The target is acylphosphatase from Pseudomonadota.

Target sequence: MARTVHVIVFGKVQGVGYRAWTEYKARMAGLSGWVRNRRDGTVEALFSGEPDVVDAMAQACSRGPRLSAVEDVVTTEREEEPAPGFQVLPTA

Starting binder: RKLSKKQKKKLKKKLKKWLRKFLKKLGSSAAEIAEVDAQADFMVDSPSLSPSDFFDMALDSLSNPNSDAEIKRYKREFLKEYNRIRRAV

Modelled complex:
Amino acid sequence: MARTVHVIVFGKVQGVGYRAWTEYKARMAGLSGWVRNRRDGTVEALFSGEPDVVDAMAQACSRGPRLSAVEDVVTTEREEEPAPGFQVLPTA
Amino acid sequence: RKLSKKQKKKLKKKLKKWLRKFLKKLGSSAAEIAEVDAQADFMVDSPSLSPSDFFDMALDSLSNPNSDAEIKRYKREFLKEYNRIRRAV
């Protein structure tokens, strides 16, 4: 039974490899979804897959990659199931 | 310019050879170097990852202490070498 979460990451999270780190981690974990920068300076992501794996990925977003300085992560449960695979989407 | 499968394989080989030498000089462990090798393969195969994105992600796998100035210098060195190798394949 898949679980889908929407994540907004606040802080020093753009220009620090956050999207690449997210894509790599999500694909290695077998998650579907996407990640993108937002024009307001945040990083937005959707993760879908095994509930424990999704929770671990969302928790990892609170640390982020070494160059990042995450200030907050807002997680919201979603009902949608994205297409298989993980994408980096254009900035929105 | 889009690279063929053969060109990607050649890029991966040359890039990883340079990275291993570079990271050994910085004192990275064998395990850290192996992880960066896997990330480099991932980057070359990914349509969405730039070499700049790769470098920033790869730092997460390394435990070496580095100043901000050192990191900026290493990134410039890496990007210069990546571009040289990519043009040559």

Every structure and outcome here comes from comparing computed models, and nothing is measured.

The first design puts A38K into helix 2 of the starting binder, where Ala38 grazes the target's Tyr24. Predicted binding verdict for A38K: improved. Lysine also only grazes that ring, so the contacts do not explain the gain. This design becomes the template, the best so far, on which further substitutions are made.

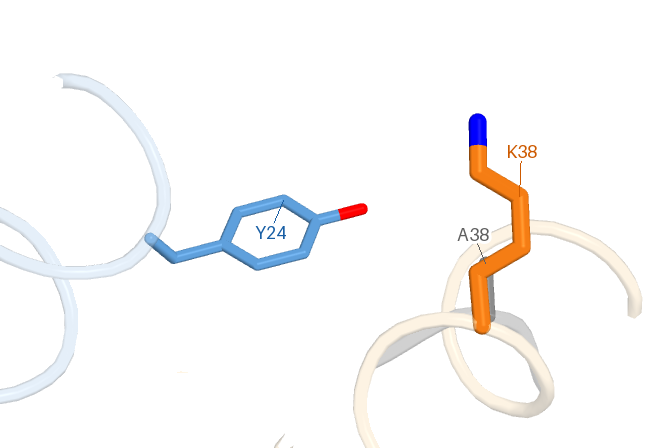
A38K beside target Tyr24, with the old side chain in gray, the new one in orange and the target residue in blue. The close-ups each come from a single predicted structure, whose polar contacts are dashed; the description keeps to bonds found in a majority of the models.

D60W replaces a helix 3 aspartate that hydrogen-bonds to target Trp21 and the Arg66 backbone, forms a salt bridge with Arg63 and rests against Pro65. The predicted call on D60W: worse. The binder can no longer be placed reliably, perhaps because a bulky indole cannot fit this polar network.

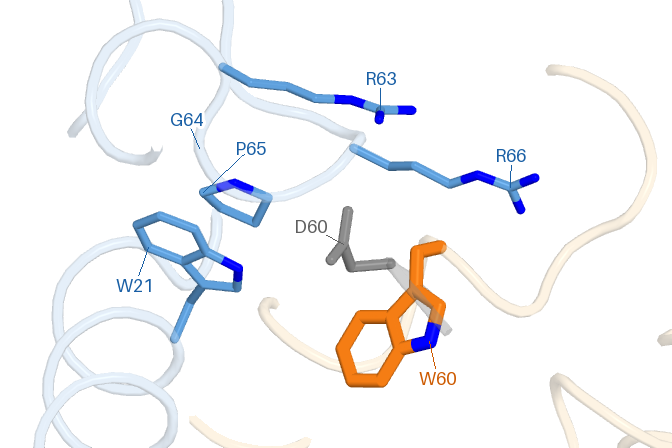
D60W among target Trp21, Arg63, Gly64, Pro65 and Arg66.

In helix 2, E35W replaces a glutamate that hydrogen-bonds to target Tyr24. Relative to the template, E35W is predicted to make a far poorer binder. No dependable binding arrangement emerges. Tryptophan cannot accept a hydrogen bond as a carboxylate does, which may be the cause.

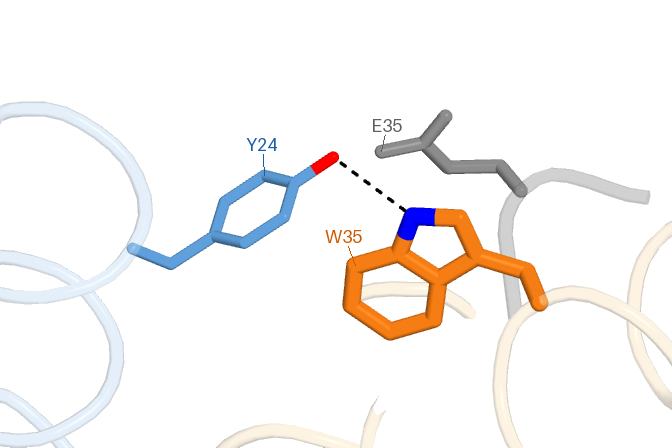
E35W next to target Tyr24.

L62E alters a binder loop residue whose backbone hydrogen-bonds to target Arg66. Modelled binding verdict for L62E: greatly worsened. The binder's placement becomes uncertain. Glutamate offers the same backbone groups, so its charge or lower hydrophobicity may be unsettling the loop.

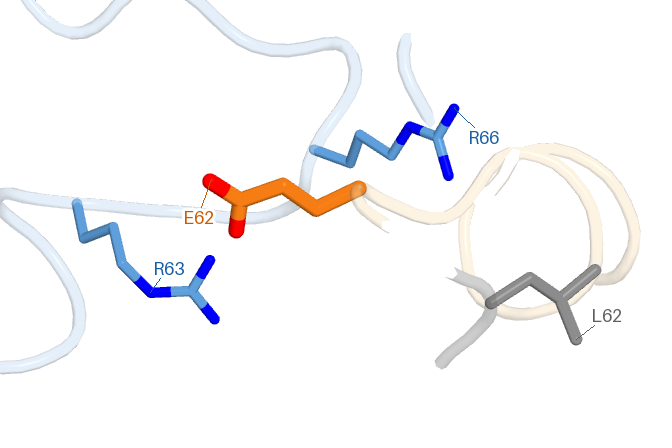
L62E laid onto the earlier design's pose, with target Arg63 and Arg66.

L59V shortens a helix 3 residue that lies against target Leu67 and hydrogen-bonds through its backbone to Arg66. The computed call on L59V: better. Valine keeps both interactions and also packs against Arg66, although binder Asp60 loses contact with target Trp21. A closer fit around Arg66 plausibly outweighs that loss, and L59V joins the template.

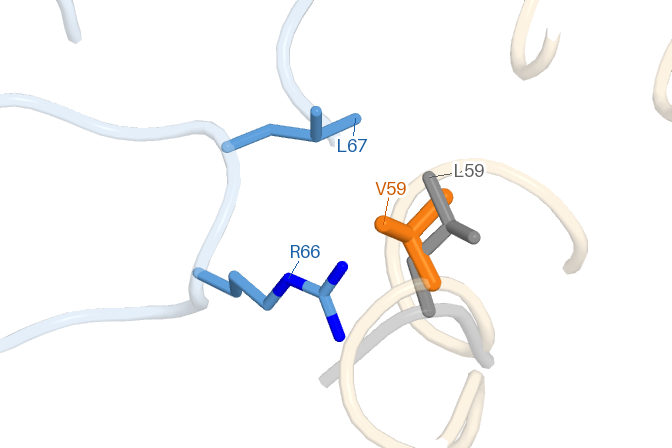
L59V with target Arg66 and Leu67.

K38Y exchanges the lysine that skims target Tyr24 for an aromatic residue. Against the template, K38Y is expected to bind far more poorly. Tyrosine packs against target Tyr24 and Met28, and binder Asp60 regains its bond to target Trp21. However, binder Ser48 loses a hydrogen bond to target Glu23, and binder Val59 stops packing against Arg66. The ring may gain local contact by shifting the rest of the interface.

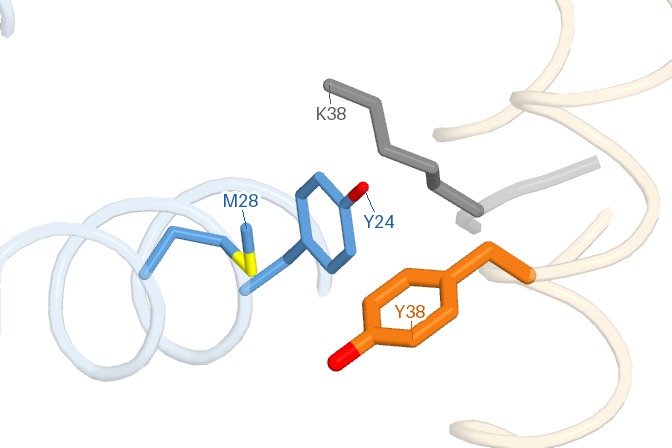
K38Y with target Tyr24 and Met28.

S48D changes that loop serine, which bonds to target Glu23 and touches Val88. Predicted binding verdict for S48D: worsened. Aspartate keeps the Val88 contact but loses the hydrogen bond. The likely problem is a negative charge replacing a hydroxyl donor beside an acidic target residue.

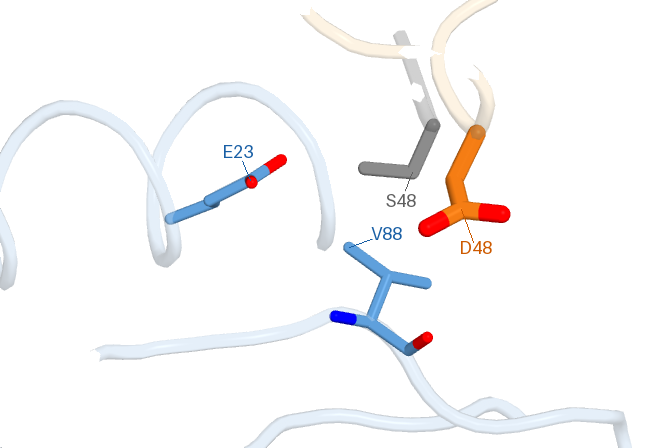
S48D near target Glu23 and Val88.

S46N replaces another loop serine that hydrogen-bonds to target Glu23. The modelled call on S46N: worse. Asparagine only brushes target Glu23 and Arg27, and binder Ser48 loses its hold on both Glu23 and Val88. Binder Pro65 gains a backbone bond to target Arg66, but binder Val59 loses packing there. The larger amide probably displaces the serine-bearing loop.

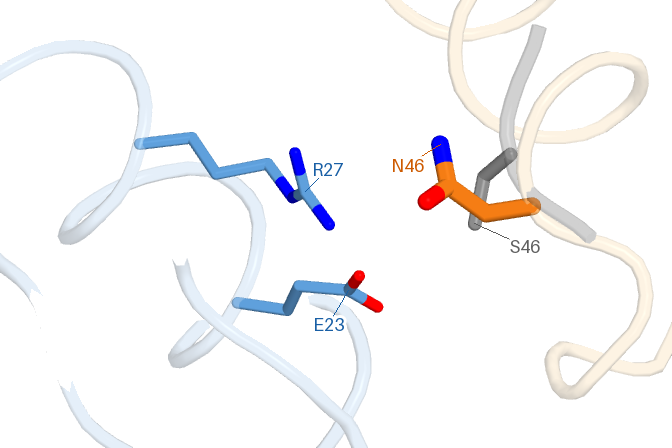
S46N near target Glu23 and Arg27.

D60E lengthens the aspartate that now rests on target Pro65 and Arg66 and bonds to the Arg66 backbone. Relative to the template, D60E gives a poorer predicted binder. Only packing against Arg66 survives. Since the charge is unchanged, side-chain length appears to matter here.

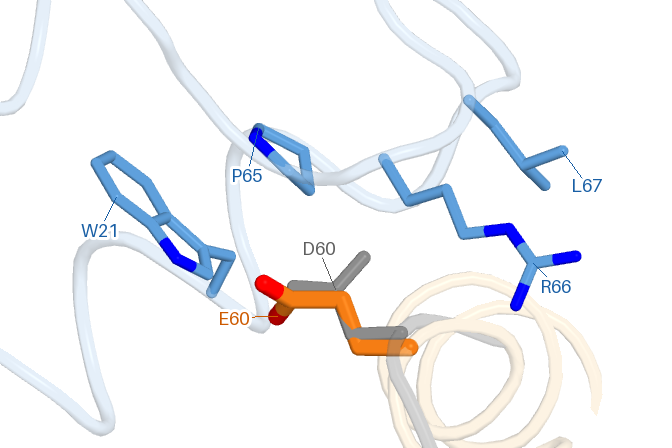
D60E among target Trp21, Pro65, Arg66 and Leu67.

L49M swaps a loop leucine that sits against target Ala20. Computed binding verdict for L49M: greatly improved. Methionine still contacts Ala20, and binder Phe42 now reaches target Met28. A flexible, unbranched side chain may let the neighbouring hydrophobic surfaces settle together. L49M is carried forward.

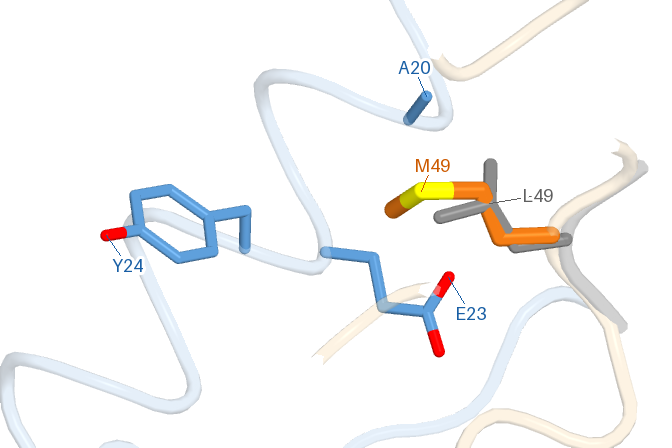
L49M with target Ala20, Glu23 and Tyr24.

S63P changes a binder loop serine that has no consistent contact with the target. The predicted call on S63P: better. Proline only grazes target Arg66, but binder Asn64 trades its backbone bond to that arginine for a side-chain bond and packing. Proline restricts the backbone and may hold the loop in a useful shape. S63P enters the template.

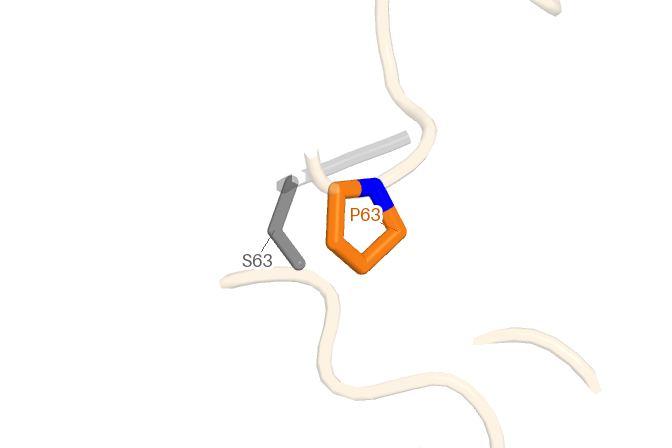
S63P, with no target residue close enough to draw.

D56A trims a helix 3 aspartate that lies against target Val16 and Leu67. Compared with the template, D56A is expected to bind less well. Alanine makes only glancing contact with those residues and Gly17. It is probably too small to cover this patch, and a new backbone bond from binder Asp60 to target Arg66 does not compensate.

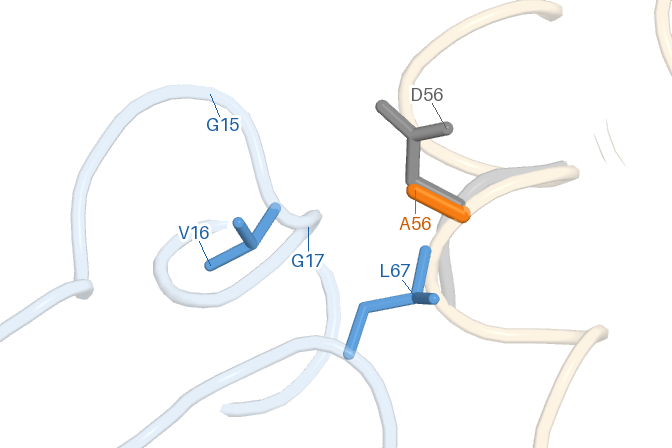
D56A with target Gly15, Val16, Gly17 and Leu67.

D60P returns to the aspartate that contacts target Pro65 and bonds to the Arg66 backbone. Predicted binding verdict for D60P: greatly worsened. Proline touches Arg66 and makes a backbone bond to it, but binder Val59 and Asn64 lose their bonds to that residue, and binder Asp56 leaves target Leu67. Proline lacks the carboxylate and may also distort the end of helix 3.

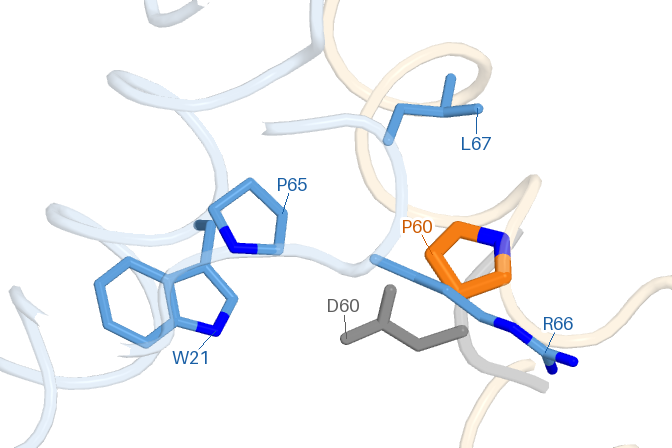
D60P among target Trp21, Pro65, Arg66 and Leu67.

N64T replaces the loop asparagine that bonds to and packs against target Arg66. The computed call on N64T: no real difference. Threonine keeps the packing without the hydrogen bond, while binder Asp60 gains a backbone bond to Arg66. These changes may cancel, and the template keeps Asn64.

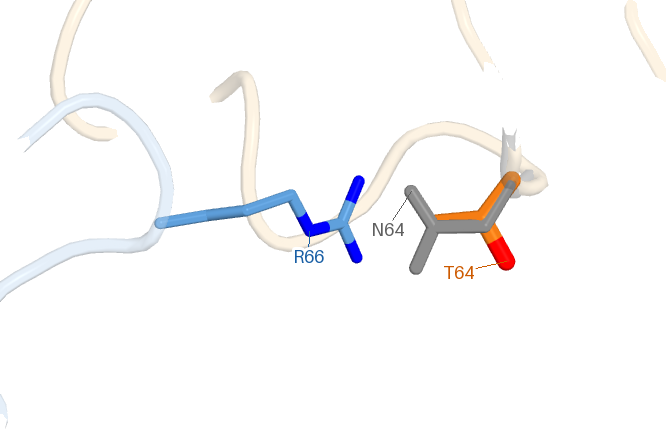
N64T beside target Arg66.

D53P alters a helix 3 aspartate in marginal contact with target Gly17 and Ala20. Relative to the template, D53P makes a roughly equivalent binder in prediction. Proline touches the same pair just as lightly, which suggests that neither side chain contributes much. The substitution is not kept.

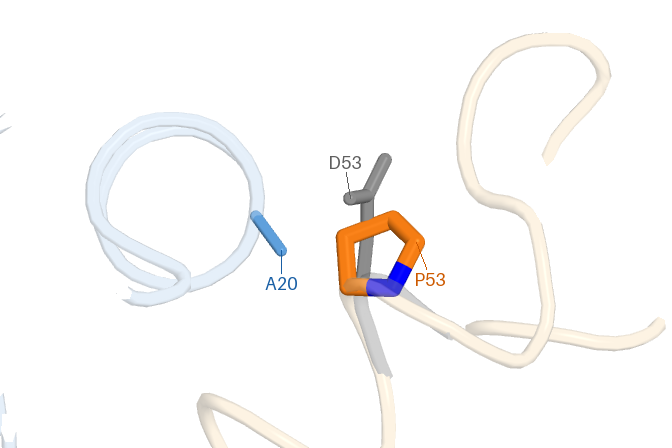
D53P beside target Ala20.

E35S shortens the glutamate that now both bonds to and lies against target Tyr24. Modelled binding verdict for E35S: greatly worsened. As with tryptophan here, the complex has no reliable arrangement. Serine can form hydrogen bonds, so the position probably needs glutamate's reach or charge as well.

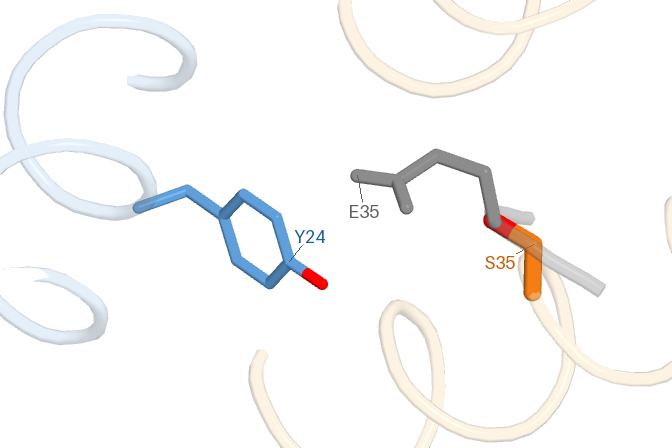
E35S next to target Tyr24.

P63Y replaces the loop proline that lightly touches target Arg66. The predicted call on P63Y: far worse. Tyrosine makes equally little contact, and binder Asn64 loses both its bond and its packing with Arg66. Together with the serine comparison, this suggests that proline acts by positioning its neighbour.

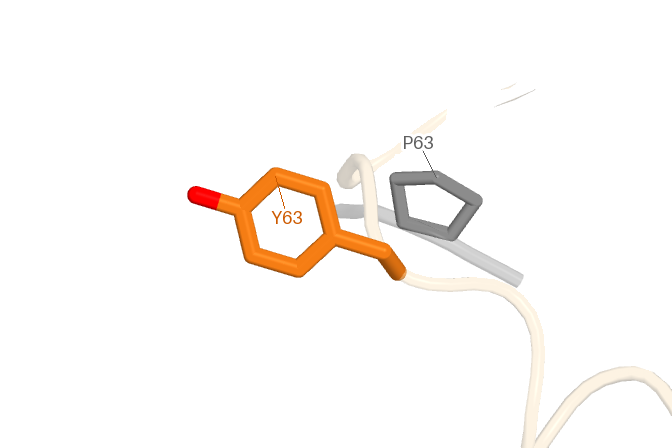
P63Y, with no target residue near enough to show.

L62F places an aromatic ring on the loop residue whose backbone bonds to target Arg66. Against the template, L62F is expected to bind about equally well. The backbone bond persists. Given the glutamate result, hydrophobic character seems to matter more here than exact shape. The template retains Leu62.

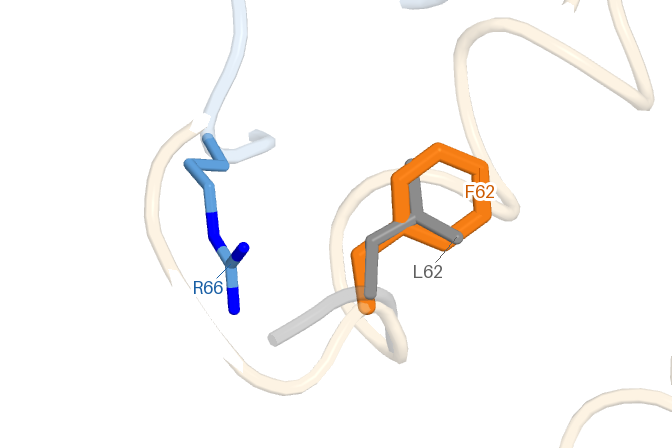
L62F beside target Arg66.

The best design overall carries A38K, L59V, L49M and S63P. Its interface is modelled with confidence, and it is predicted to bind far better than the starting binder.

Final binder: RKLSKKQKKKLKKKLKKWLRKFLKKLGSSAAEIAEVDKQADFMVDSPSMSPSDFFDMAVDSLPNPNSDAEIKRYKREFLKEYNRIRRAV

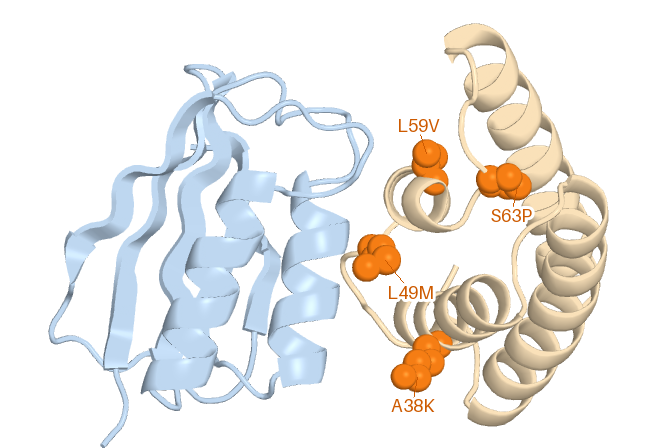
The final complex, with the target in pale blue, the binder in pale orange and the side chains that differ from the start as orange spheres.

The predictions favor a binder that covers the target's helix around Tyr24 and holds the loop around Arg66. On the helix, binder Glu35 supplies a long acidic partner for Tyr24, while binder Gln39, Phe42 and Met57 pack around that ring, though these three are never varied. Methionine is preferred to leucine at binder position 49, against target Ala20. Small hydroxyl donors at positions 46 and 48 suit target Glu23, and lysine is the best residue tried at 38.

Around target Arg66 and Leu67, the models favor valine at binder position 59, aspartate at 60, more than a methyl group at 56, a hydrophobic residue at 62 and proline at 63. Positions 53 and 64 tolerate the alternatives tried. The predictions argue against replacing binder Glu35 or Asp60, adding negative charge at 48 or 62, and placing tyrosine at 38 or 63, even where the ring adds local contact.